# Fitting an antibody to 4-carboxymuconolactone decarboxylase

How does an antibody grip a surface crowded with charge? The site on this bacterial enzyme, 4-carboxymuconolactone decarboxylase, mixes acidic and basic side chains across helices and loops. Such groups are comfortable in water, so a binder that covers them must offer suitable partners in return.

The target sequence: MTDSPLRVKGREMRRKLVGKAYADRLDKEVYDDPVMEKFGELTQEMLFGTLWSRPGIDLKTRTLVCVVSDTATGRFPELKVHIRFARNHGWTEDELVEVLLHLLGYLGAPLVREALIAAREVFAELHAESGDTPK

The starting antibody variable domains: VH: EVQLVESGGGLVQPGGSLRLSCAASGFNIEYNEFSWVRQAPGKGLEWVSLIVIGGEENYADSVKGRFIISRDNSKNTLYLQMNSLRAEDTAVYYCARLNNNRYISVWGQGTTVTVSS VL: DIQLTQSPSFLSASVGDRVTITCRASQGIINKLAWYQQKPGKAPKLLIYGVSNLLSGVPSRFSGSGSGTEFKLTISSLQPEDFATYYCQQLYSRSSLTFGQGTRLEIK

Modelled complex:
Amino acid sequence: MTDSPLRVKGREMRRKLVGKAYADRLDKEVYDDPVMEKFGELTQEMLFGTLWSRPGIDLKTRTLVCVVSDTATGRFPELKVHIRFARNHGWTEDELVEVLLHLLGYLGAPLVREALIAAREVFAELHAESGDTPK
Amino acid sequence: EVQLVESGGGLVQPGGSLRLSCAASGFNIEYNEFSWVRQAPGKGLEWVSLIVIGGEENYADSVKGRFIISRDNSKNTLYLQMNSLRAEDTAVYYCARLNNNRYISVWGQGTTVTVSS
Amino acid sequence: DIQLTQSPSFLSASVGDRVTITCRASQGIINKLAWYQQKPGKAPKLLIYGVSNLLSGVPSRFSGSGSGTEFKLTISSLQPEDFATYYCQQLYSRSSLTFGQGTRLEIK
């Protein structure tokens, strides 16, 4: 598929959400594949070029929607991606832990436990990338 | 050996422009959040600007529309473009790295900006 | 914007004294408060984060307390190296990570 204006916009938004270096690595390691290329093209247009580009609520809020949705549906690999979005776009680690803890009252302990484990893994990845591990 | 080193301060006339640089070493700026914080002579600390990892910017009301925070990942350098400078912008300007909960984990040494006729 | 008001603005004290500095926020900030120390001619340094957590290497004579809108920094037995200016900072609002006006602690 050629690079439509919507695809270009979507590519820019995706790189903004997940980080340029992380997006480049995914493109090389995951999406440079005949199956994943089609998925990547459609999602860059439909999700990142369209949904994520809508006005009305800010990026910080949109990332929270995804974190809660992934937790509620048990989609922990996707939760890790969206926690990275959230960390990149204004959510602190302590705030995200509080979000997940709040879901204990609504989703129950097994889902929240797995979500907290996924979050800890992403926090460790981001610490390694940043070179900062203050208490 | 994590360091932030500011440069580009100096004397400038009201209405002028100046660009501050903040060179980072020992870590990659792309994966980090930053603030500029200033301190007028004999005064307290004033937060100026924030840039998050994803690139969203925030500014104090006193500088909105006049100052632009940016970064160049290839040079591992953060910038503050200051336009339409006023006497009240006279201060030492600190570059600051924020940790994962927004506490300032690393401060630069500061660079002095003087806005005077 | 969230305003932070420190009291007192100036404090004169002797070595060995117990000193308390108060920071009041114009609205609730939960536990999103930090304390910094700055000596003349130096950049500030972080002492306490999250109201009460001492940064590694900060002497145990420093402590932080408070909640909601009122927070305190306490130095239990003042030492000569503690004469400096102290700032609180709120971290609740991303759009204005404001500082208190500062408290200058001077030797009596």

Every structure and outcome here comes from comparing computer predictions, not from measurement. Numbering is sequential along each chain, and residues not labelled heavy-chain or light-chain belong to the target. Each trial is compared with the parent sequence, the best design so far.

## Trial 1

Heavy-chain Phe27 grazes Ser130, while heavy-chain Asn101 hydrogen-bonds to Asp94 and the backbone of Glu93 and Asp94. What follows from changing phenylalanine 27 to glutamine and asparagine 101 to arginine?

Predicted binding is much weaker, with no reliable pose. Arginine suits acidic neighbours in principle, but may be too long to reproduce those hydrogen bonds.

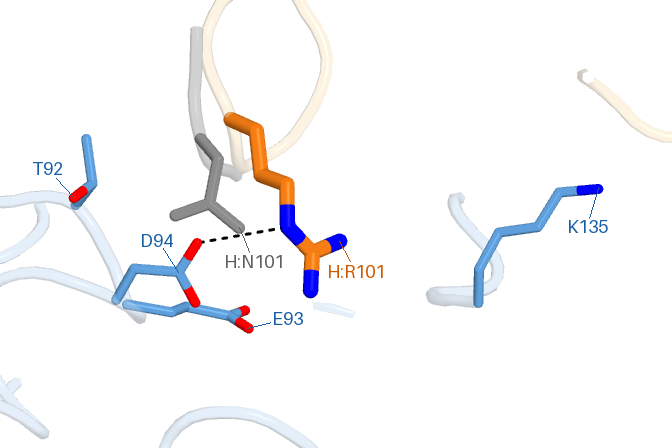
Heavy-chain asparagine 101 to arginine near Glu93 and Asp94, with the old side chain gray, the new one orange and target residues blue. In every panel, a dashed line is a polar contact in that particular model; the text counts only contacts that most of the models share.

## Trial 2

Heavy-chain Arg97 forms a salt bridge with Asp132; heavy-chain Asn100 hydrogen-bonds to Glu93 and His127. How do arginine 97 to glutamate and asparagine 100 to isoleucine fare?

The pair greatly weakens predicted binding and leaves the pose uncertain. Glutamate could repel Asp132, and isoleucine's side chain cannot hydrogen-bond.

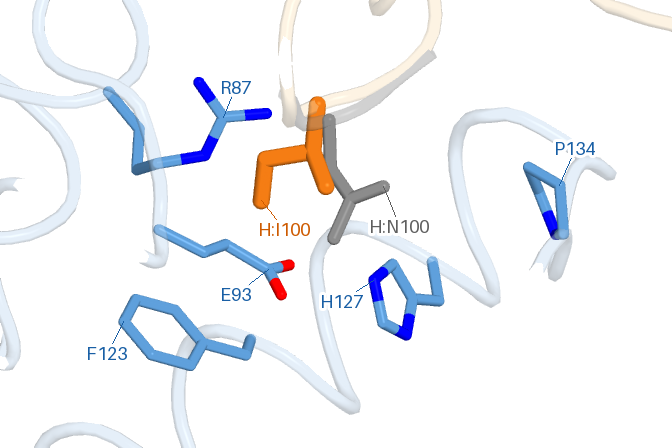
Heavy-chain asparagine 100 to isoleucine, overlaid on the parent pose near Arg87, Glu93 and His127.

## Trial 3

Heavy-chain Glu33 brushes Arg87, and heavy-chain Ser105 brushes Asp132. What about glutamate 33 to isoleucine with serine 105 to aspartate?

Binding is predicted to be far weaker, and no convincing complex emerges. Such faint contacts explain little, though an acid near Asp132 may be unwelcome.

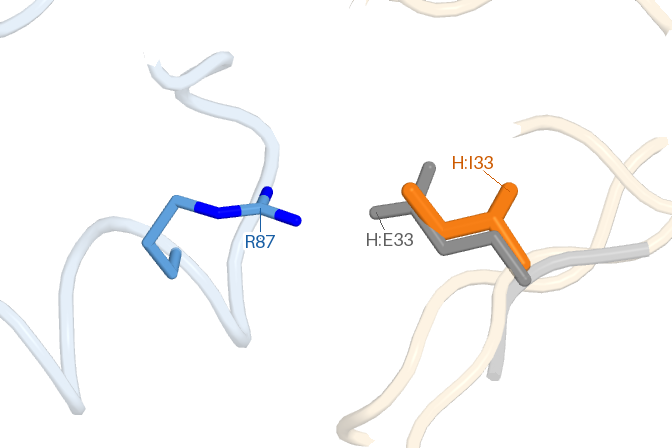
Heavy-chain glutamate 33 to isoleucine, overlaid on the parent pose beside Arg87.

## Trial 4

Heavy-chain Tyr31 rests against Ala21, Glu129 and Ser130, and heavy-chain Gly54 hydrogen-bonds to Asn88, backbone to backbone. What happens with tyrosine 31 to glycine and glycine 54 to asparagine?

Predicted binding weakens sharply, without a dependable pose. One substitution removes a broad ring, while the other may crowd a close backbone approach.

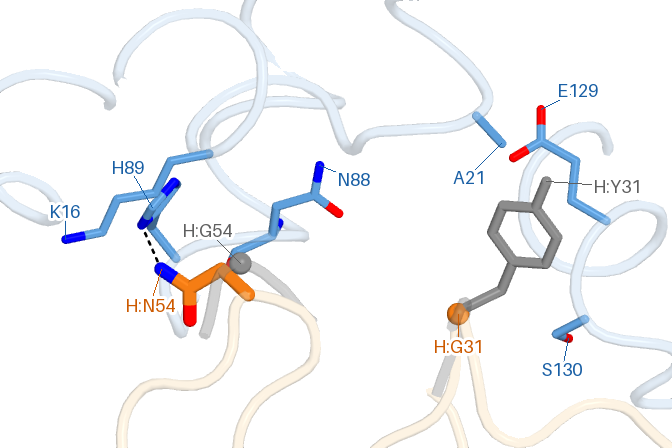
Heavy-chain tyrosine 31 to glycine and glycine 54 to asparagine, with Ala21, Asn88, Glu129 and Ser130.

## Trial 5

Heavy-chain Asn99 lightly meets Asp132 and Lys135. What comes of asparagine 99 to methionine, together with heavy-chain glycine 54 to serine at the Asn88 contact?

Predicted binding is weaker, and the pose is unresolved. The loop may need glycine's flexibility, although methionine could also contribute.

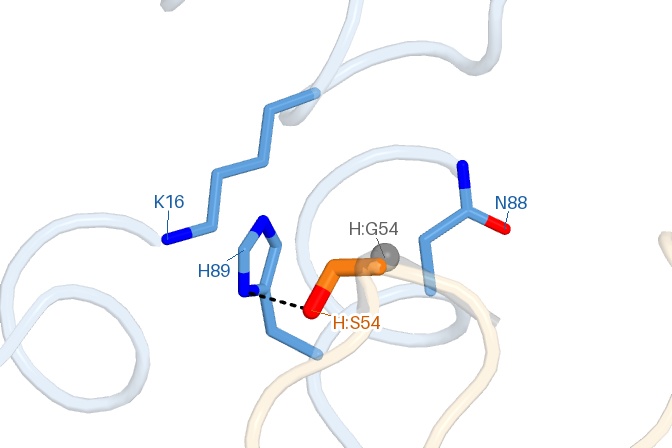
Heavy-chain glycine 54 to serine near Lys16, Asn88 and His89.

## Trial 6

Heavy-chain Glu30 skims Lys20 and Ala21. How does glutamate 30 to methionine combine with heavy-chain glycine 54 to asparagine, beside Asn88?

The result is much weaker predicted binding and no trustworthy pose. Asparagine is a suspect shared with trial 4, but losing an acid near Lys20 might matter too.

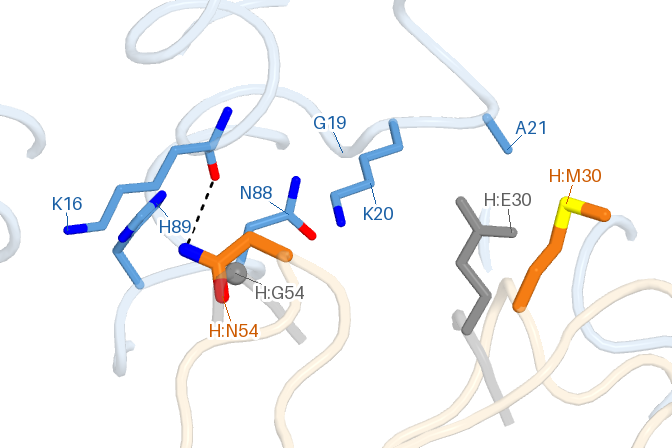
Heavy-chain glycine 54 to asparagine and glutamate 30 to methionine, with Lys20, Ala21, Asn88 and His89.

## Trial 7

Heavy-chain Glu56 hydrogen-bonds to His89, as heavy-chain Asn100 does to Glu93 and His127. What do glutamate 56 to histidine and asparagine 100 to glutamine bring?

Predicted binding is essentially unchanged, and the parent sequence stays. The histidine finds no lasting partner, while glutamine keeps the backbone bond to Glu93 and hydrogen-bonds to Asp132. Gains and losses may cancel.

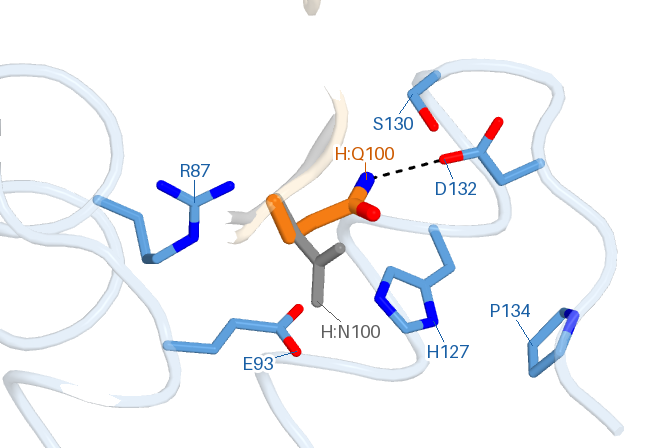
Heavy-chain asparagine 100 to glutamine among Arg87, Glu93, His127 and Asp132.

## Trial 8

Heavy-chain Phe27 lies at the fringe by Ser130, and heavy-chain Asn99 by Asp132 and Lys135. What if both change, phenylalanine 27 to glutamine and asparagine 99 to glutamine?

Far weaker binding is predicted, with no credible pose. The slight contacts don't explain this; the phenylalanine may support its own loop from within.

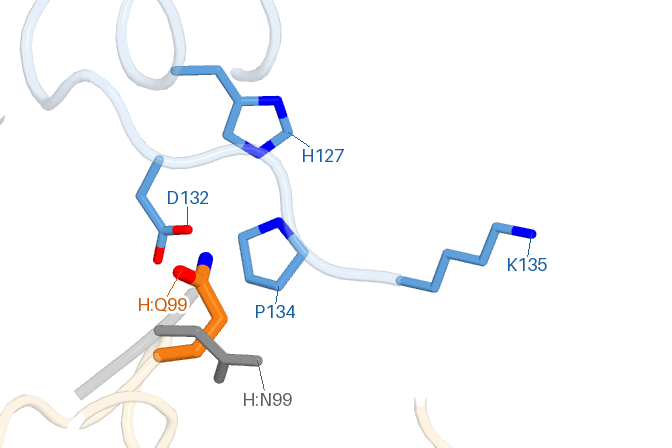
Heavy-chain asparagine 99 to glutamine, overlaid on the parent pose near Asp132 and Lys135.

## Trial 9

Heavy-chain Tyr31 covers Ala21, Glu129 and Ser130, while light-chain Arg94 grazes Gly90. Where do tyrosine 31 to phenylalanine and arginine 94 to serine lead?

Predicted binding is stronger, and this becomes the parent sequence. Phenylalanine keeps the same contacts, suggesting the hydroxyl is dispensable, and heavy-chain Asn100 gains packing against His127. The serine brushes Lys60, where removing a nearby positive charge may help.

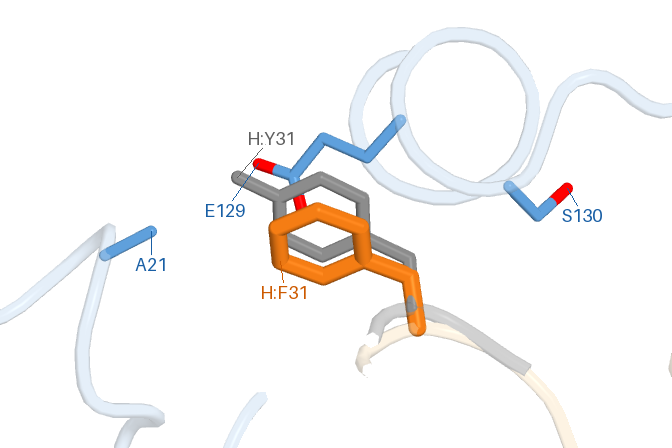
Heavy-chain tyrosine 31 to phenylalanine against Ala21, Glu129 and Ser130.

## Trial 10

Heavy-chain Val52 leans on His89, and heavy-chain Asn100 bonds to Glu93 and touches His127. What is the effect of valine 52 to leucine with asparagine 100 to serine?

Predicted binding strengthens, so both substitutions carry forward. Leucine still meets His89, and serine retains the Glu93 bonds without touching His127. Light-chain Lys32 takes over a salt bridge to Glu95 from heavy-chain Arg102, which no longer sits close to Lys60. That relief of repulsion may contribute.

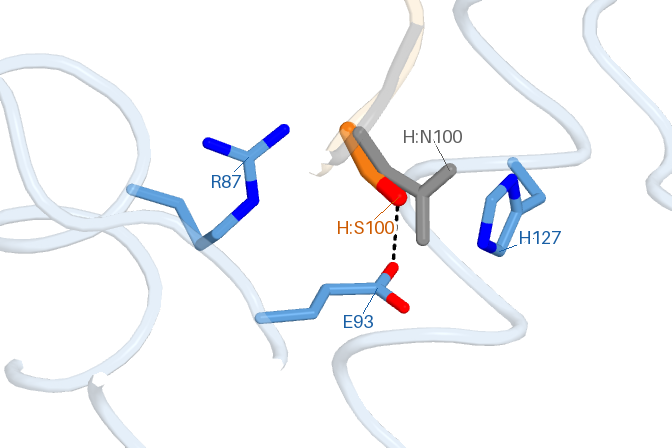
Heavy-chain asparagine 100 to serine near Arg87, Glu93 and His127.

## Trial 11

Heavy-chain Gly54 bonds to Asn88, and heavy-chain Arg102 bonds to the Gly90 backbone and lies against Thr92. How do glycine 54 to alanine and arginine 102 to proline turn out?

Predicted binding becomes much weaker, with the pose in doubt. Even a methyl group may crowd position 54, and proline could distort the other loop.

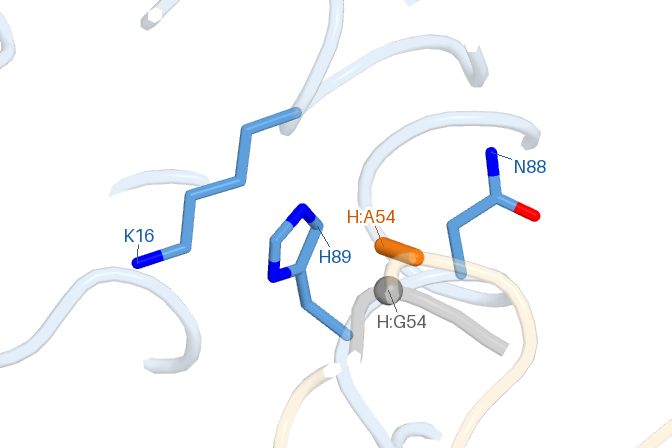
Heavy-chain glycine 54 to alanine near Lys16, Asn88 and His89.

## Trial 12

Heavy-chain Phe27 just reaches Ser130, and heavy-chain Ile53 sits against Asn88. What results from phenylalanine 27 to tryptophan and isoleucine 53 to glutamine?

Binding is far weaker in the prediction. Tryptophan meets Gly131 and glutamine still touches Asn88, so contacts alone give no explanation; loop shape may suffer.

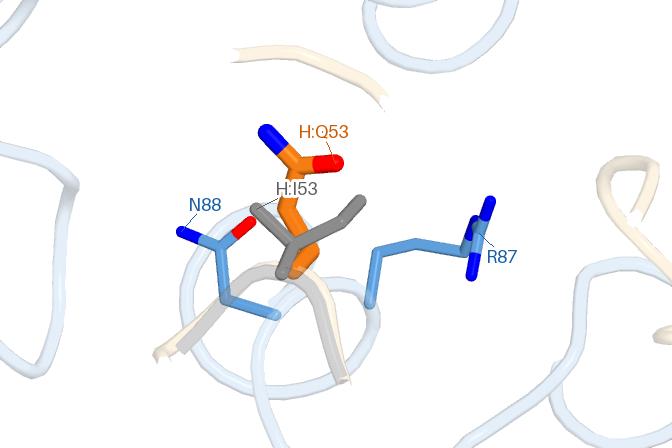
Heavy-chain isoleucine 53 to glutamine beside Arg87 and Asn88.

## Trial 13

Heavy-chain Glu33 grazes Arg87, while heavy-chain Asn58 has no persistent target contact. What do glutamate 33 to aspartate and asparagine 58 to serine do?

Stronger binding is predicted, making this the parent sequence. Neither new residue touches the target consistently, so the benefit is unexplained and may be indirect.

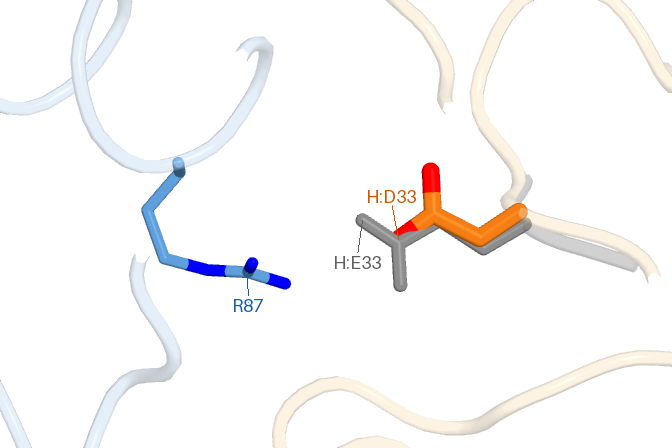
Heavy-chain glutamate 33 to aspartate near Arg87.

## Trial 14

Heavy-chain Phe31 covers Ala21, Glu129 and Ser130, and heavy-chain Ser100 bonds to Glu93. What happens on reverting phenylalanine 31 to tyrosine and serine 100 to asparagine?

Predicted binding is weaker, although the contacts persist and asparagine regains His127. Touching more of the target need not help, and at least one of the smaller residues seems preferable.

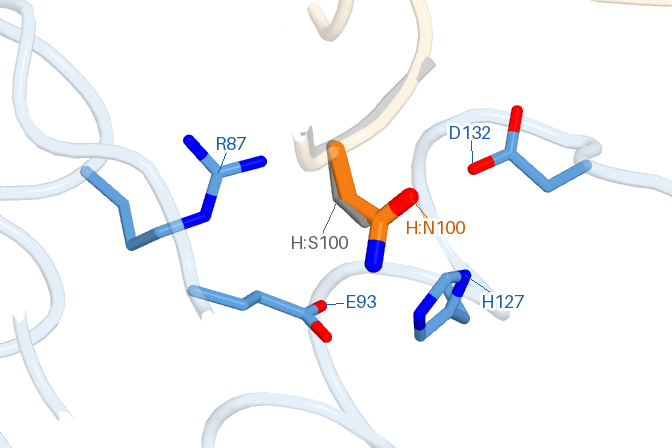
Heavy-chain serine 100 to asparagine near Glu93 and His127.

## Trial 15

Heavy-chain Ile53 contacts Asn88, and heavy-chain Arg102 contacts Thr92. How about isoleucine 53 to proline with arginine 102 to asparagine?

The substitutions make predicted binding much weaker. Both contacts survive, but heavy-chain Phe31 loses Ala21, suggesting a shifted fit.

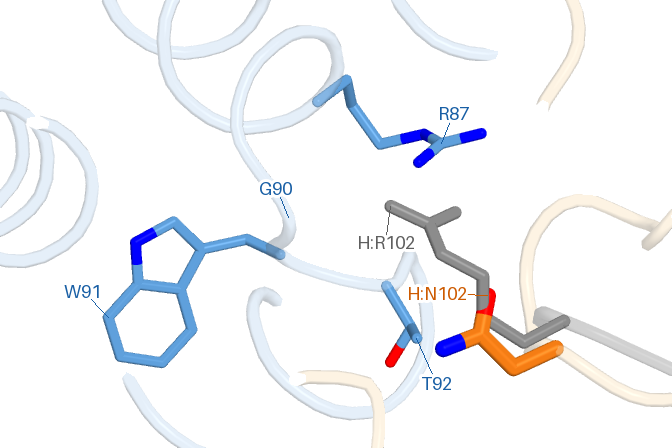
Heavy-chain arginine 102 to asparagine near Gly90 and Thr92.

## Trial 16

Heavy-chain Ser100 bonds to Glu93, and light-chain Tyr49 rests against Lys135. What follows serine 100 to glycine and tyrosine 49 to arginine?

Weaker binding is predicted. Glycine keeps only the backbone bond, and arginine makes no stable contact, perhaps repelled by Lys135.

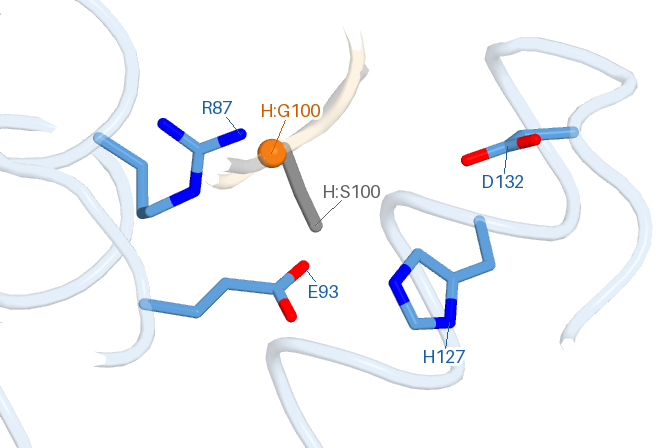
Heavy-chain serine 100 to glycine near Arg87, Glu93 and His127.

## What the predictions favor

The best design comes from trial 13 and also carries the substitutions of trials 9 and 10. Its predicted binding is far stronger than at the start, though its interface is modelled with only moderate confidence.

Its sequence: VH: EVQLVESGGGLVQPGGSLRLSCAASGFNIEFNDFSWVRQAPGKGLEWVSLILIGGEESYADSVKGRFIISRDNSKNTLYLQMNSLRAEDTAVYYCARLNSNRYISVWGQGTTVTVSS VL: DIQLTQSPSFLSASVGDRVTITCRASQGIINKLAWYQQKPGKAPKLLIYGVSNLLSGVPSRFSGSGSGTEFKLTISSLQPEDFATYYCQQLYSSSSLTFGQGTRLEIK

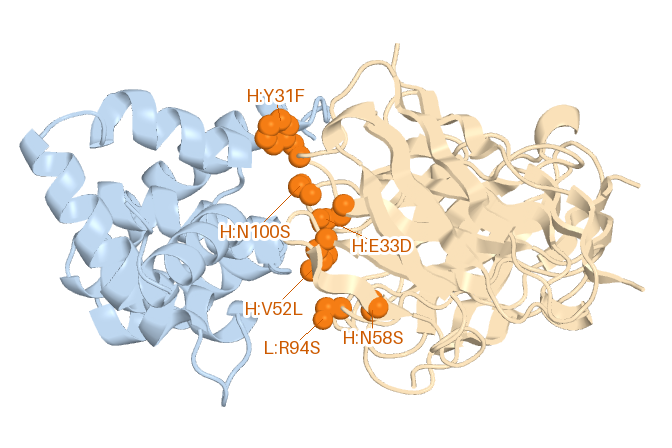
The final complex, with the target pale blue, the antibody pale orange and side chains that differ from the start as orange spheres.

Substitutions always came in pairs, so individual preferences remain inferences. The predictions favor compact polar residues at Glu93 and Asp94, supplied by heavy-chain Ser100 and Asn101, with heavy-chain Arg102 against Thr92. Positive partners suit the acids: heavy-chain Arg97 for Asp132 and light-chain Lys32 for Glu95.

At Asn88 and His89, they favor aliphatic heavy-chain Leu52 and Ile53, with heavy-chain Gly54 bonding through its backbone and heavy-chain Glu56 through its side chain, though the latter may be replaceable. Aromatic rings serve the remaining patches: heavy-chain Phe31 on Ala21, Glu129 and Ser130, and light-chain Tyr49 on Lys135. Heavy-chain Asn32 adds a bond to the Ser130 backbone.

The predictions discourage replacing heavy-chain Phe27 or Gly54, putting proline at heavy-chain positions 53 or 102, and placing like charges near Asp132, Lys60 or Lys135.